The surface this binder covers is a shallow, mixed patch. One part is a strand whose small, flexible glycine and serine residues sit between greasy ones. Beside it lies a loop that offers a proline, two asparagines and an isoleucine, and a helix adds a few more greasy side chains at one side. The protein is a surface-adhesin E family protein from Caulobacteraceae, and the sequence shown may be only one domain of it.

Target sequence: MVRLKARAWGSVGLIGGVLLAGSAAAENYRLVSGSSSALMITDVDGIRRTGDIAGFNTVMFSRRIEHFNGRASWATRTANEINCRTNQRREVRSSYLSEGGGVISSDAGSGAWQTISQGSTGWAIRDLACDRTLTPNNIEFGSSFNQAEQMARRVLGH

The binder was a nanobody, a single antibody domain that reaches its target mainly through three loops, CDR1, CDR2 and CDR3. Its residues are numbered sequentially along the chain shown, not by an antibody scheme.

Starting binder sequence: QVQLQESGGGLVQAGGSLRLSCAASGRTDSLFAIGWFRQAPGKEREFVATILLILGTTYYTDSVKGRFTISRDNAKNTVYLQMNSLKPDDTAVYYCAARKEYRPGNWGEDGFDYWGQGTQVTVSS

The predicted pose of the binder on its target:
């Protein structure tokens, strides 16, 4: 079964003789976890809920650089689902990203549901994804991947 | 592995100003945030302000907003708390604290890994 992502890249189209330039929807990246060596963000406007399931992407920028097929990667995008009724999370897909956000490689996640411990970082993400609990503590990280990457580069020294 | 040393406390009249300093040493490259707590006599220690070191973002408890400013000097591994318009209710021992990891919505003292010894601030009428 093919799952459509909540965020879609914009497109260009013509309707009734009016040129409608489809653009990528403005994203709203917010910090959801961090340390001196890694930052995790999510596009909060890309969170989609269908019934009990909230779907969303996280991007983790890391001070550590990994290489895949000779290409450098310092960012991983993960497609996540949270069951908001059972408070379980799973990773659906993970992608290693090049500078600029291009996908180097992508793997299916385990798909296994894991219980989210109350009081954990995962629980704060659950509150954001399931209850839309957004606070000023979820630091703004830009309206595009490129802006978010630029901020992460300044912090992590890339 | 991190040592924190406060300075700049003292006695000041209401309406006056003080600047506290927190000098960090050791494995300071492991830190995500440095902040200040305070403890008045007979009260629990409370959050005052924090700065996320690399991001520069600051947070304040409501009672000090507009009067206190937290800042840092990257060259000296030092964080400052500028305290203006001081009131007798600001009298407390002020503690510098530092944390390695950030989790939004938790500025309680249990989220901070390292603590200084404290510096006394006394605001007289």
């Amino acid at each position: 079964m093919v799952r459509l992502k909540a965020r879609a890249w914009g497109s260009v189209g013509l309707i009734g003789g009016v040129l409608l330039a489809g653009s990528a929807a403005a994203e709203n990246y917010r910090l959801v976890s961090g340390s001196s060596s890694a930052l995790m963000i999510t596009d909060v406007d890309g969170i989609r809920r269908t019934g009990d399931i909230a779907g969303f992407n996280t991007v983790m920028f890391s001070r550590r650089i990994e290489h895949f097929n000779g290409r450098a990667s310092w960012a991983t995008r993960t497609a996540n689902e949270i069951n908001c009724r059972t408070n379980q999370r799973r990773e659906v897909r993970s992608s290693y990203l090049s500078e600029g956000g291009g996908v180097i490689s992508s793997d299916a996640g385990s798909g296994a549901w894991q219980t989210i411990s109350q009081g954990s970082t995962g629980w704060a993400i659950r509150d954001l994804a399931c209850d839309r609990t957004l606070t000023p503590n979820n630091i703004e990280f830009g309206s595009s991947f490129n802006q978010a990457e630029q901020m992460a580069r300044r912090v992590l020294g890339h | 592995q991190v040592q924190l040393q406060e300075s700049g406390g003292g006695l000041v009249q209401a309406g006056g100003s003080l600047r506290l300093s927190c000098a960090a040493s050791g494995r300071t490259d492991s830190l995500f945030a440095i902040g200040w707590f305070r403890q008045a006599p007979g009260k629990e220690r409370e959050f005052v302000a924090t700065i996320l070191l690399i991001l520069g973002t600051t947070y304040y408890t409501d009672s000090v907003k507009g009067r206190f400013t937290i800042s840092r000097d990257n060259a000296k591994n030092t964080v400052y708390l500028q305290m203006n318009s001081l009131k007798p209710d600001d009298t407390a021992v002020y503690y510098c604290a530092a944390r390695k990891e950030y989790r939004p919505g938790n500025w309680g003292e249990d989220g901070f890994d390292y603590w200084g010894q404290g510096t006394q601030v006394t605001v007289s009428s």

In the starting model, the binder's Phe32 in CDR1 lay against the target's Gly34, Ser35 and Leu39, while the backbone of Asp29 hydrogen-bonded to Ser36. From CDR2, Ile54 and Leu55 reached Val155, Leu55 also met Phe141, Thr57 met Ile139, and Tyr59 met Asn137. In CDR3, Tyr102 touched Leu31 and bonded to the backbones of Gly34 and Asn137, Arg103 reached Gly119 and Thr121, and Pro104 rested on Val32, Asn137 and Asn138.

The structures here are computed models, and whether a substitution helped, hurt or left binding unchanged was also decided by computation, not by experiment. Each design was compared with the running best, which changed only when a design was predicted to improve on it. Each substitution is given with the old residue's role first, so the outcome can be guessed.

The first design carried Tyr59→Glu in CDR2. The tyrosine had rested its ring against the target's Asn137. The swap came out level with the running best in the prediction, so the starting binder was kept. In the model, Glu59 shifted to the neighboring Pro136. A charged side chain for an aromatic one is a big change, and its small effect suggests that this spot leaned little on the ring.

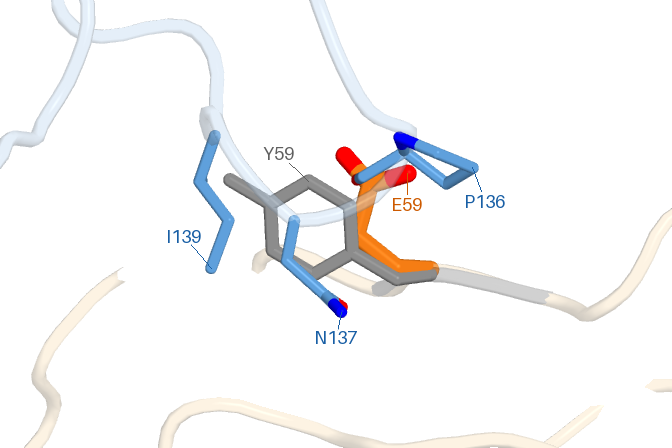
Close-up of Tyr59→Glu, with the old side chain in gray, the new one in orange, and the target's Pro136, Asn137 and Ile139 in blue. Only one of the repeated predictions is pictured each time, with dashes for its possible hydrogen bonds; the text follows the consensus of the predictions, so the two can differ.

Next came Phe32→Leu in CDR1, at the residue that covered the target's Gly34, Ser35 and Leu39. This design came out behind in the prediction, and the running best stood. The model could not place Leu32 reliably, so its contacts cannot be read. A likely reason is that leucine, smaller and without a ring, covers less of this patch.

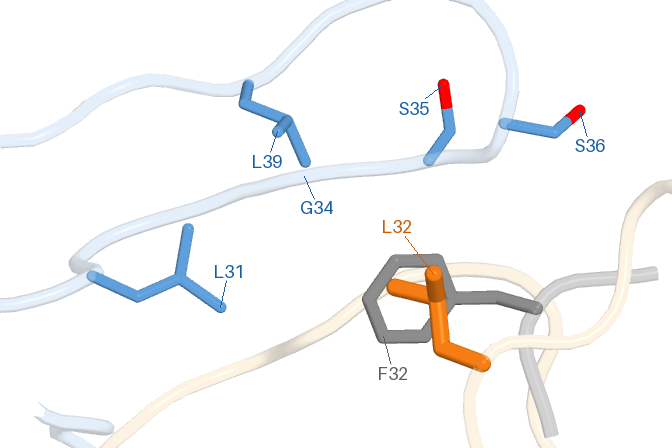
Close-up of Phe32→Leu near the target's Leu31, Gly34, Ser35, Ser36 and Leu39.

Leu55→Tyr turned to CDR2, where the leucine had sat against the target's Phe141 and Val155. The substitution was predicted to destabilize the complex and was not carried forward. No trustworthy position emerged for Tyr55. Its larger, partly polar side chain may simply have suited a greasy site less well than leucine did.

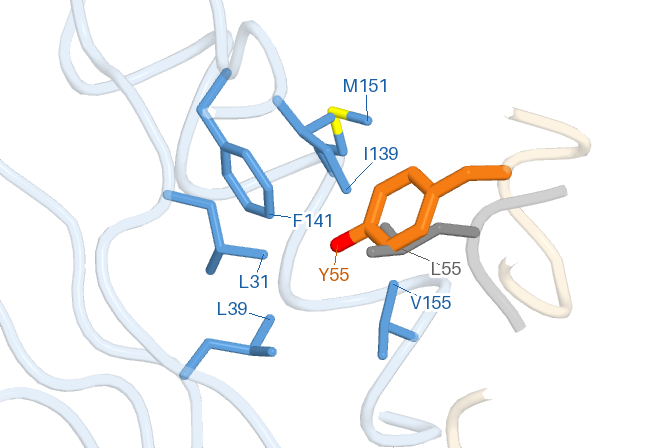
Close-up of Leu55→Tyr near the target's Leu31, Leu39, Ile139, Phe141, Met151 and Val155.

The same leucine, with the same two contacts, was then changed by Leu55→Met, a much milder swap between greasy side chains of similar size. It too fell behind the running best in the prediction and was set aside. Again the new side chain had no reliable placement, so the contacts do not explain the loss. At most, it hints that the site is sensitive to side-chain shape.

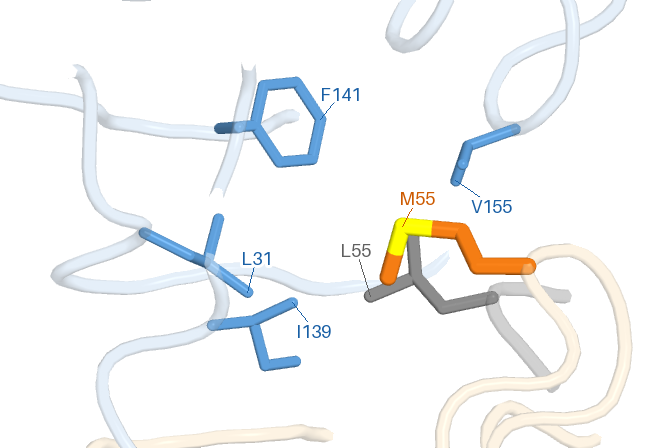
Close-up of Leu55→Met near the target's Leu31, Ile139, Phe141 and Val155.

Phe32→His went back to the CDR1 position facing Gly34, Ser35 and Leu39, keeping a ring but making it smaller and polar. The prediction put this design far behind, and Phe32 stayed. His32 could not be placed with any confidence. The probable cost was polarity where a greasy ring had covered Leu39.

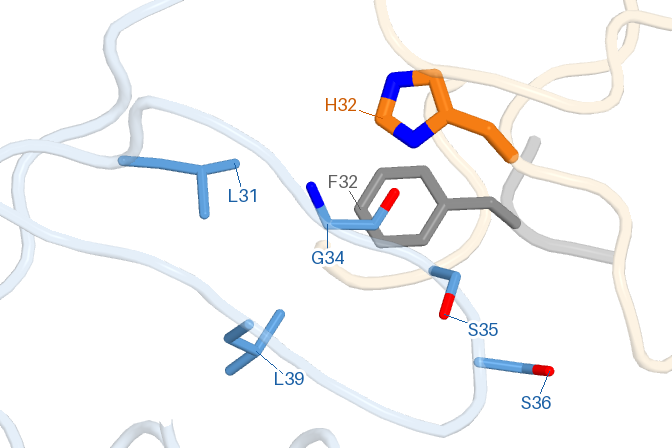
Close-up of Phe32→His near the target's Leu31, Gly34, Ser35, Ser36 and Leu39.

In CDR3, Arg103→Ile replaced a long, charged side chain that had hydrogen-bonded to the backbone of the target's Gly119 and lain against Thr121. The design came out ahead in the prediction and became the running best. Ile103 kept the contact with Thr121 but gave up the hydrogen bond. One inference is that the bond did not repay the cost of holding a charge there, which an uncharged side chain avoids.

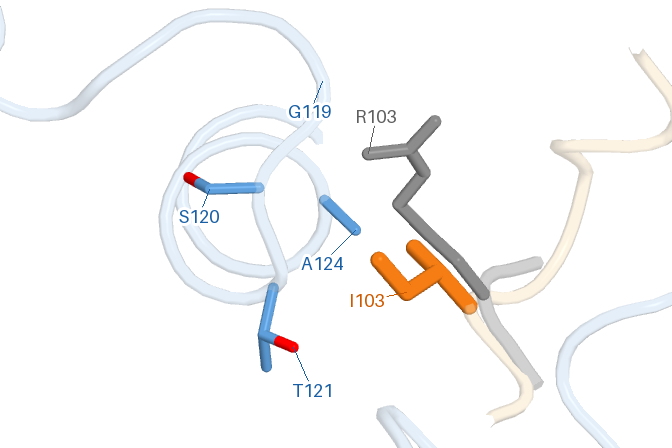
Close-up of Arg103→Ile near the target's Gly119, Ser120, Thr121 and Ala124.

With Ile103 in place, Ile54→Ala trimmed a CDR2 side chain that had touched the target's Val155. The prediction could not separate this design from the running best, which was left unchanged. Ala54 still met Val155, although Pro104 lost its contact with Asn137. The bulk of the isoleucine probably contributed little here, since the small alanine held the same neighbor.

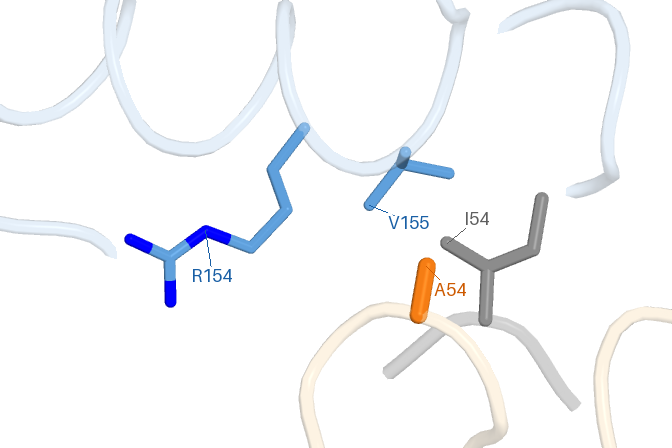
Close-up of Ile54→Ala near the target's Arg154 and Val155.

Trp107→Gln removed a large aromatic side chain from CDR3. In the running best, that tryptophan had both hydrogen-bonded to the target's Asn137 and lain against it. The substitution was predicted to stabilize the complex, and the binder with Ile103 and Gln107 became the running best. Gln107 made only marginal contact with Asn137, so the listed contacts do not account for the gain. Perhaps a smaller, polar side chain was simply easier to accommodate beside a polar residue.

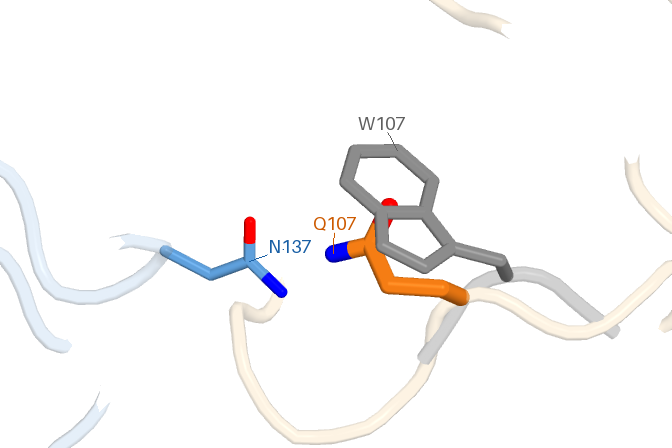
Close-up of Trp107→Gln near the target's Asn137.

Phe32→Val tried a small, branched side chain in CDR1. By this stage the phenylalanine was modelled against the target's Val155 as well as Gly34, Ser35 and Leu39. The design came out behind in the prediction and was dropped. Val32 reached only Ser35 and Ser36. Nearby, Leu55 gained a contact with Ile139, but Leu52 lost its own, and Tyr59 lost a hydrogen bond to the backbone of Pro136. Valine was probably too small to cover the greasy residues that the ring had reached.

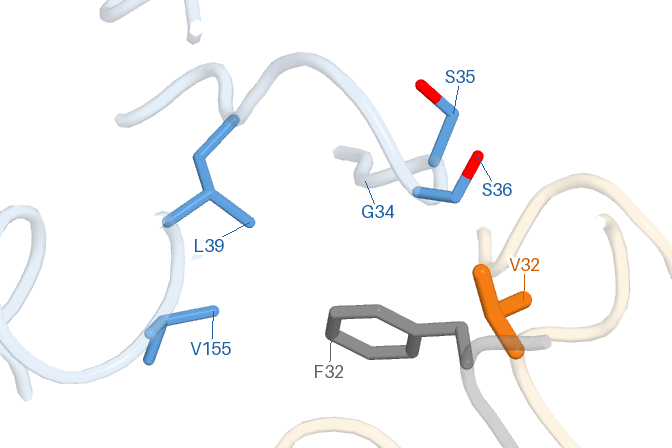
Close-up of Phe32→Val near the target's Gly34, Ser35, Ser36, Leu39 and Val155.

Phe32→Trp went the other way, replacing the ring over Gly34, Ser35, Leu39 and Val155 with a larger one. It was predicted to destabilize the complex by a wide margin, and the running best held. Trp32 touched Leu31, Gly34, Ser35 and Val155 but no longer Leu39. That is still a fair set of contacts, so they explain the size of the loss only in part; the extra bulk may have fitted poorly.

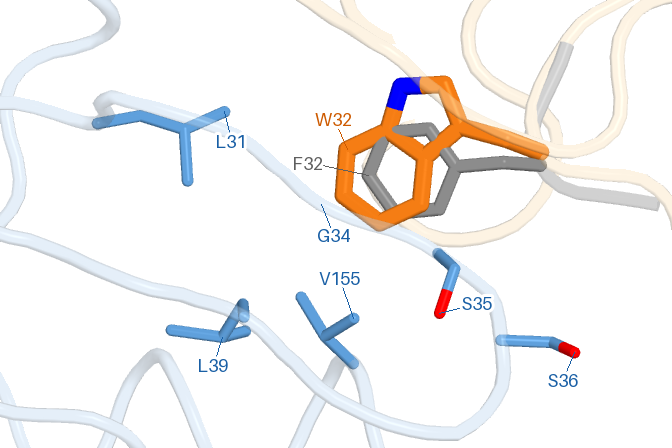
Close-up of Phe32→Trp near the target's Leu31, Gly34, Ser35, Ser36, Leu39 and Val155.

Leu52→Lys put a positive charge into CDR2 where leucine had rested against the target's Ile139. This design fell far behind in the prediction and went no further. The model gave no dependable position for Lys52. The plain inference is that a charged side chain is a poor partner for a greasy isoleucine.

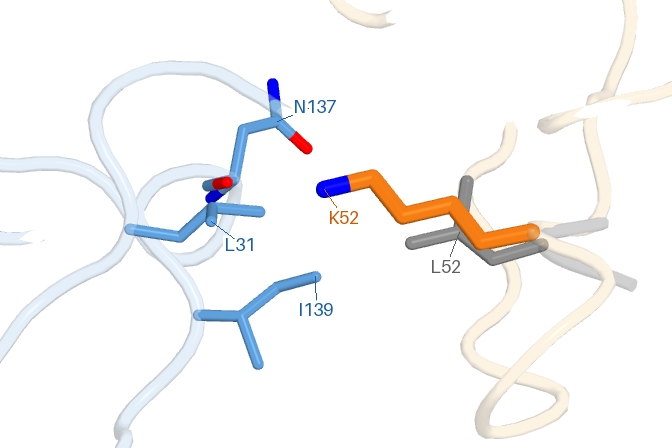
Close-up of Leu52→Lys near the target's Leu31, Asn137 and Ile139.

Tyr102→Trp enlarged an aromatic residue in CDR3. The tyrosine had touched the target's Leu31, its side chain had bonded to the backbone of Asn137, and its own backbone had paired with that of Gly34. The new design came out ahead in the prediction and became the running best, now carrying Trp102, Ile103 and Gln107. Trp102 kept all of those interactions and added contacts with Asn137 and Ile139, while the backbone of Asp29 regained its hydrogen bond to Ser36. The larger aromatic surface probably helped by covering more of the loop.

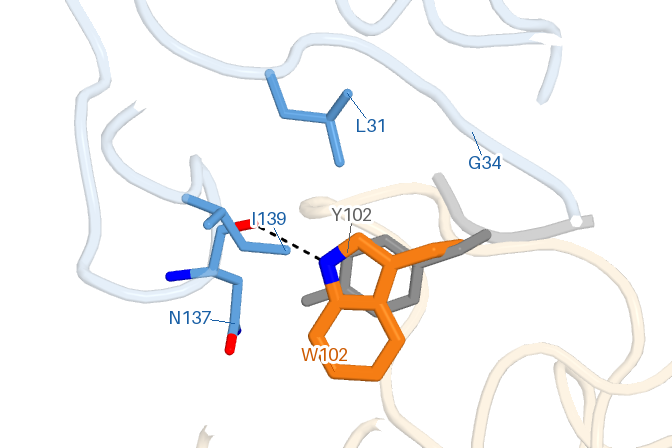
Close-up of Tyr102→Trp near the target's Leu31, Gly34, Asn137 and Ile139.

Lys100→Glu reversed a charge in CDR3, at a residue that sat only loosely near the target's Gly34, Ser35 and Ser36. In the prediction the two designs were about even, and Lys100 was retained. Glu100 hovered near the same three residues. With so little contact on either side of the swap, the sign of the charge probably had little to act on.

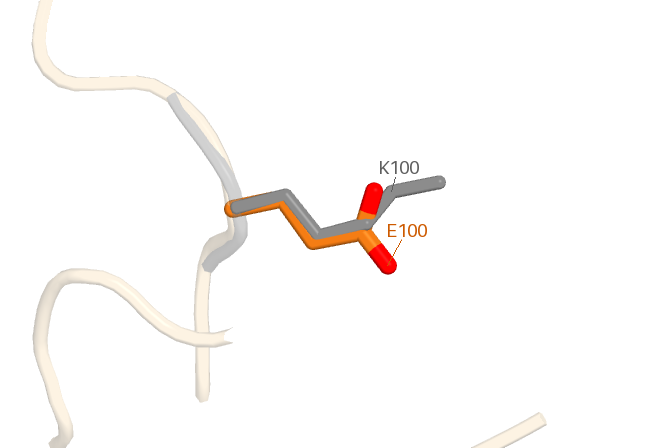
Close-up of Lys100→Glu, with no target residue close enough to be drawn.

Gln107→Phe placed an aromatic ring where glutamine now lay against the target's Asn137. The substitution was predicted to weaken the complex severely, and Gln107 remained. Phe107 met the same Asn137, so the contacts alone do not show what went wrong. A bulky, greasy ring is probably a poor match for a polar asparagine, which would also fit the gain seen when Trp107 was removed.

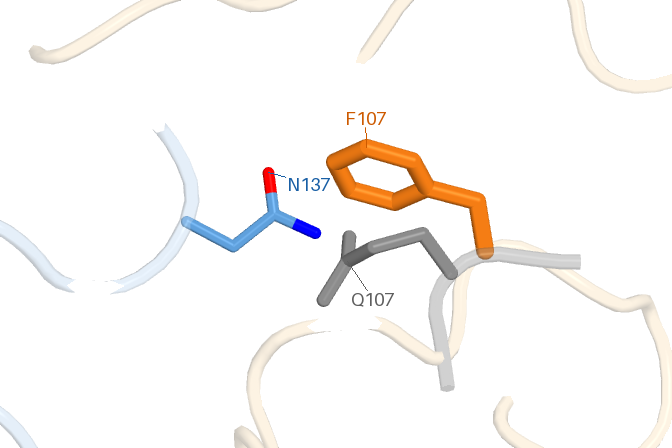
Close-up of Gln107→Phe near the target's Asn137.

Ile103→Arg restored the original arginine, this time beside Trp102 and Gln107. The isoleucine it replaced had only a faint contact with the target's Ala124. The design came out behind in the prediction, and Ile103 was kept. Arg103 grazed Val32, Thr121 and Asn137 without settling firmly on any of them, and Tyr59 lost its contact with Asn137. As before, the charge probably cost more than its contacts returned.

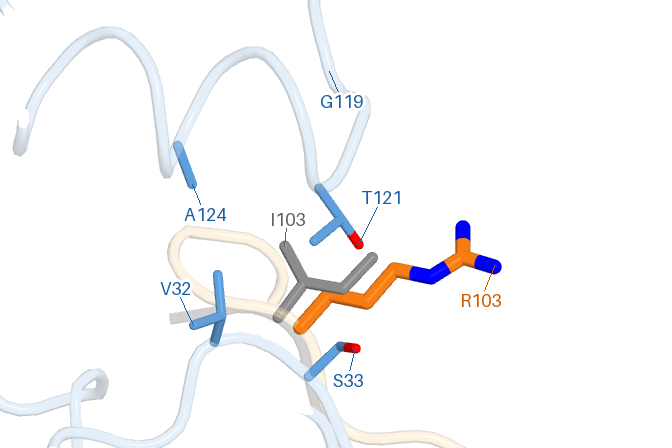
Close-up of Ile103→Arg near the target's Val32, Ser33, Gly119, Thr121 and Ala124.

That was the last design, which left the binder with Tyr102→Trp, Arg103→Ile and Trp107→Gln as the overall best. It was predicted to bind far better than the starting binder.

Final binder sequence: QVQLQESGGGLVQAGGSLRLSCAASGRTDSLFAIGWFRQAPGKEREFVATILLILGTTYYTDSVKGRFTISRDNAKNTVYLQMNSLKPDDTAVYYCAARKEWIPGNQGEDGFDYWGQGTQVTVSS

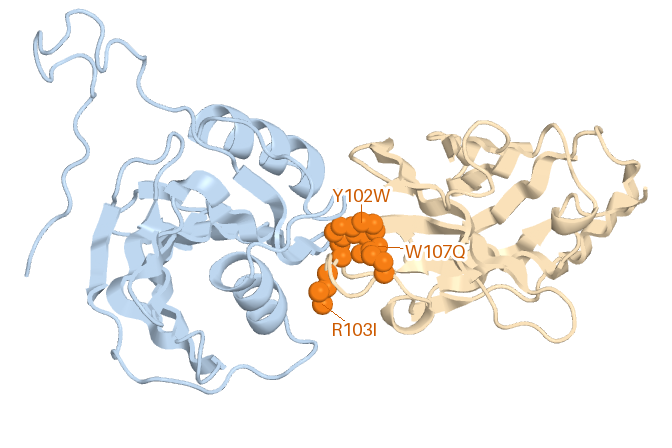
The whole final complex, with the target in pale blue, the binder in pale orange, and the side chains that differ from the start as orange spheres.

Taken together, the predictions favor a binder that meets this target with greasy and aromatic side chains at a few fixed places and keeps charge and needless bulk away from them. Position 32 calls for phenylalanine over Gly34, Ser35 and Leu39: leucine and valine were predicted to be worse, and histidine and tryptophan much worse. Position 55 favors leucine against the helix around Val155, since even methionine fell behind, for reasons the models do not show. Position 52 should stay greasy beside Ile139; lysine was the only alternative tried there, and it fared very badly.

In CDR3, a large aromatic residue at 102 is favored, with tryptophan ahead of tyrosine, because it can span Leu31, Asn137 and Ile139 while still bonding to the loop's backbone. Position 103 favors isoleucine over arginine, a preference that held in two different backgrounds. Position 107, facing Asn137, favors glutamine over either aromatic residue tried, though the contacts only partly explain why. Positions 54, 59 and 100 tolerated the single change made at each, which makes them reasonable places to adjust other properties. Asp29 and Pro104 also touch the target in the final model but were never varied, so their importance remains open, as does whether any of these designs binds in reality.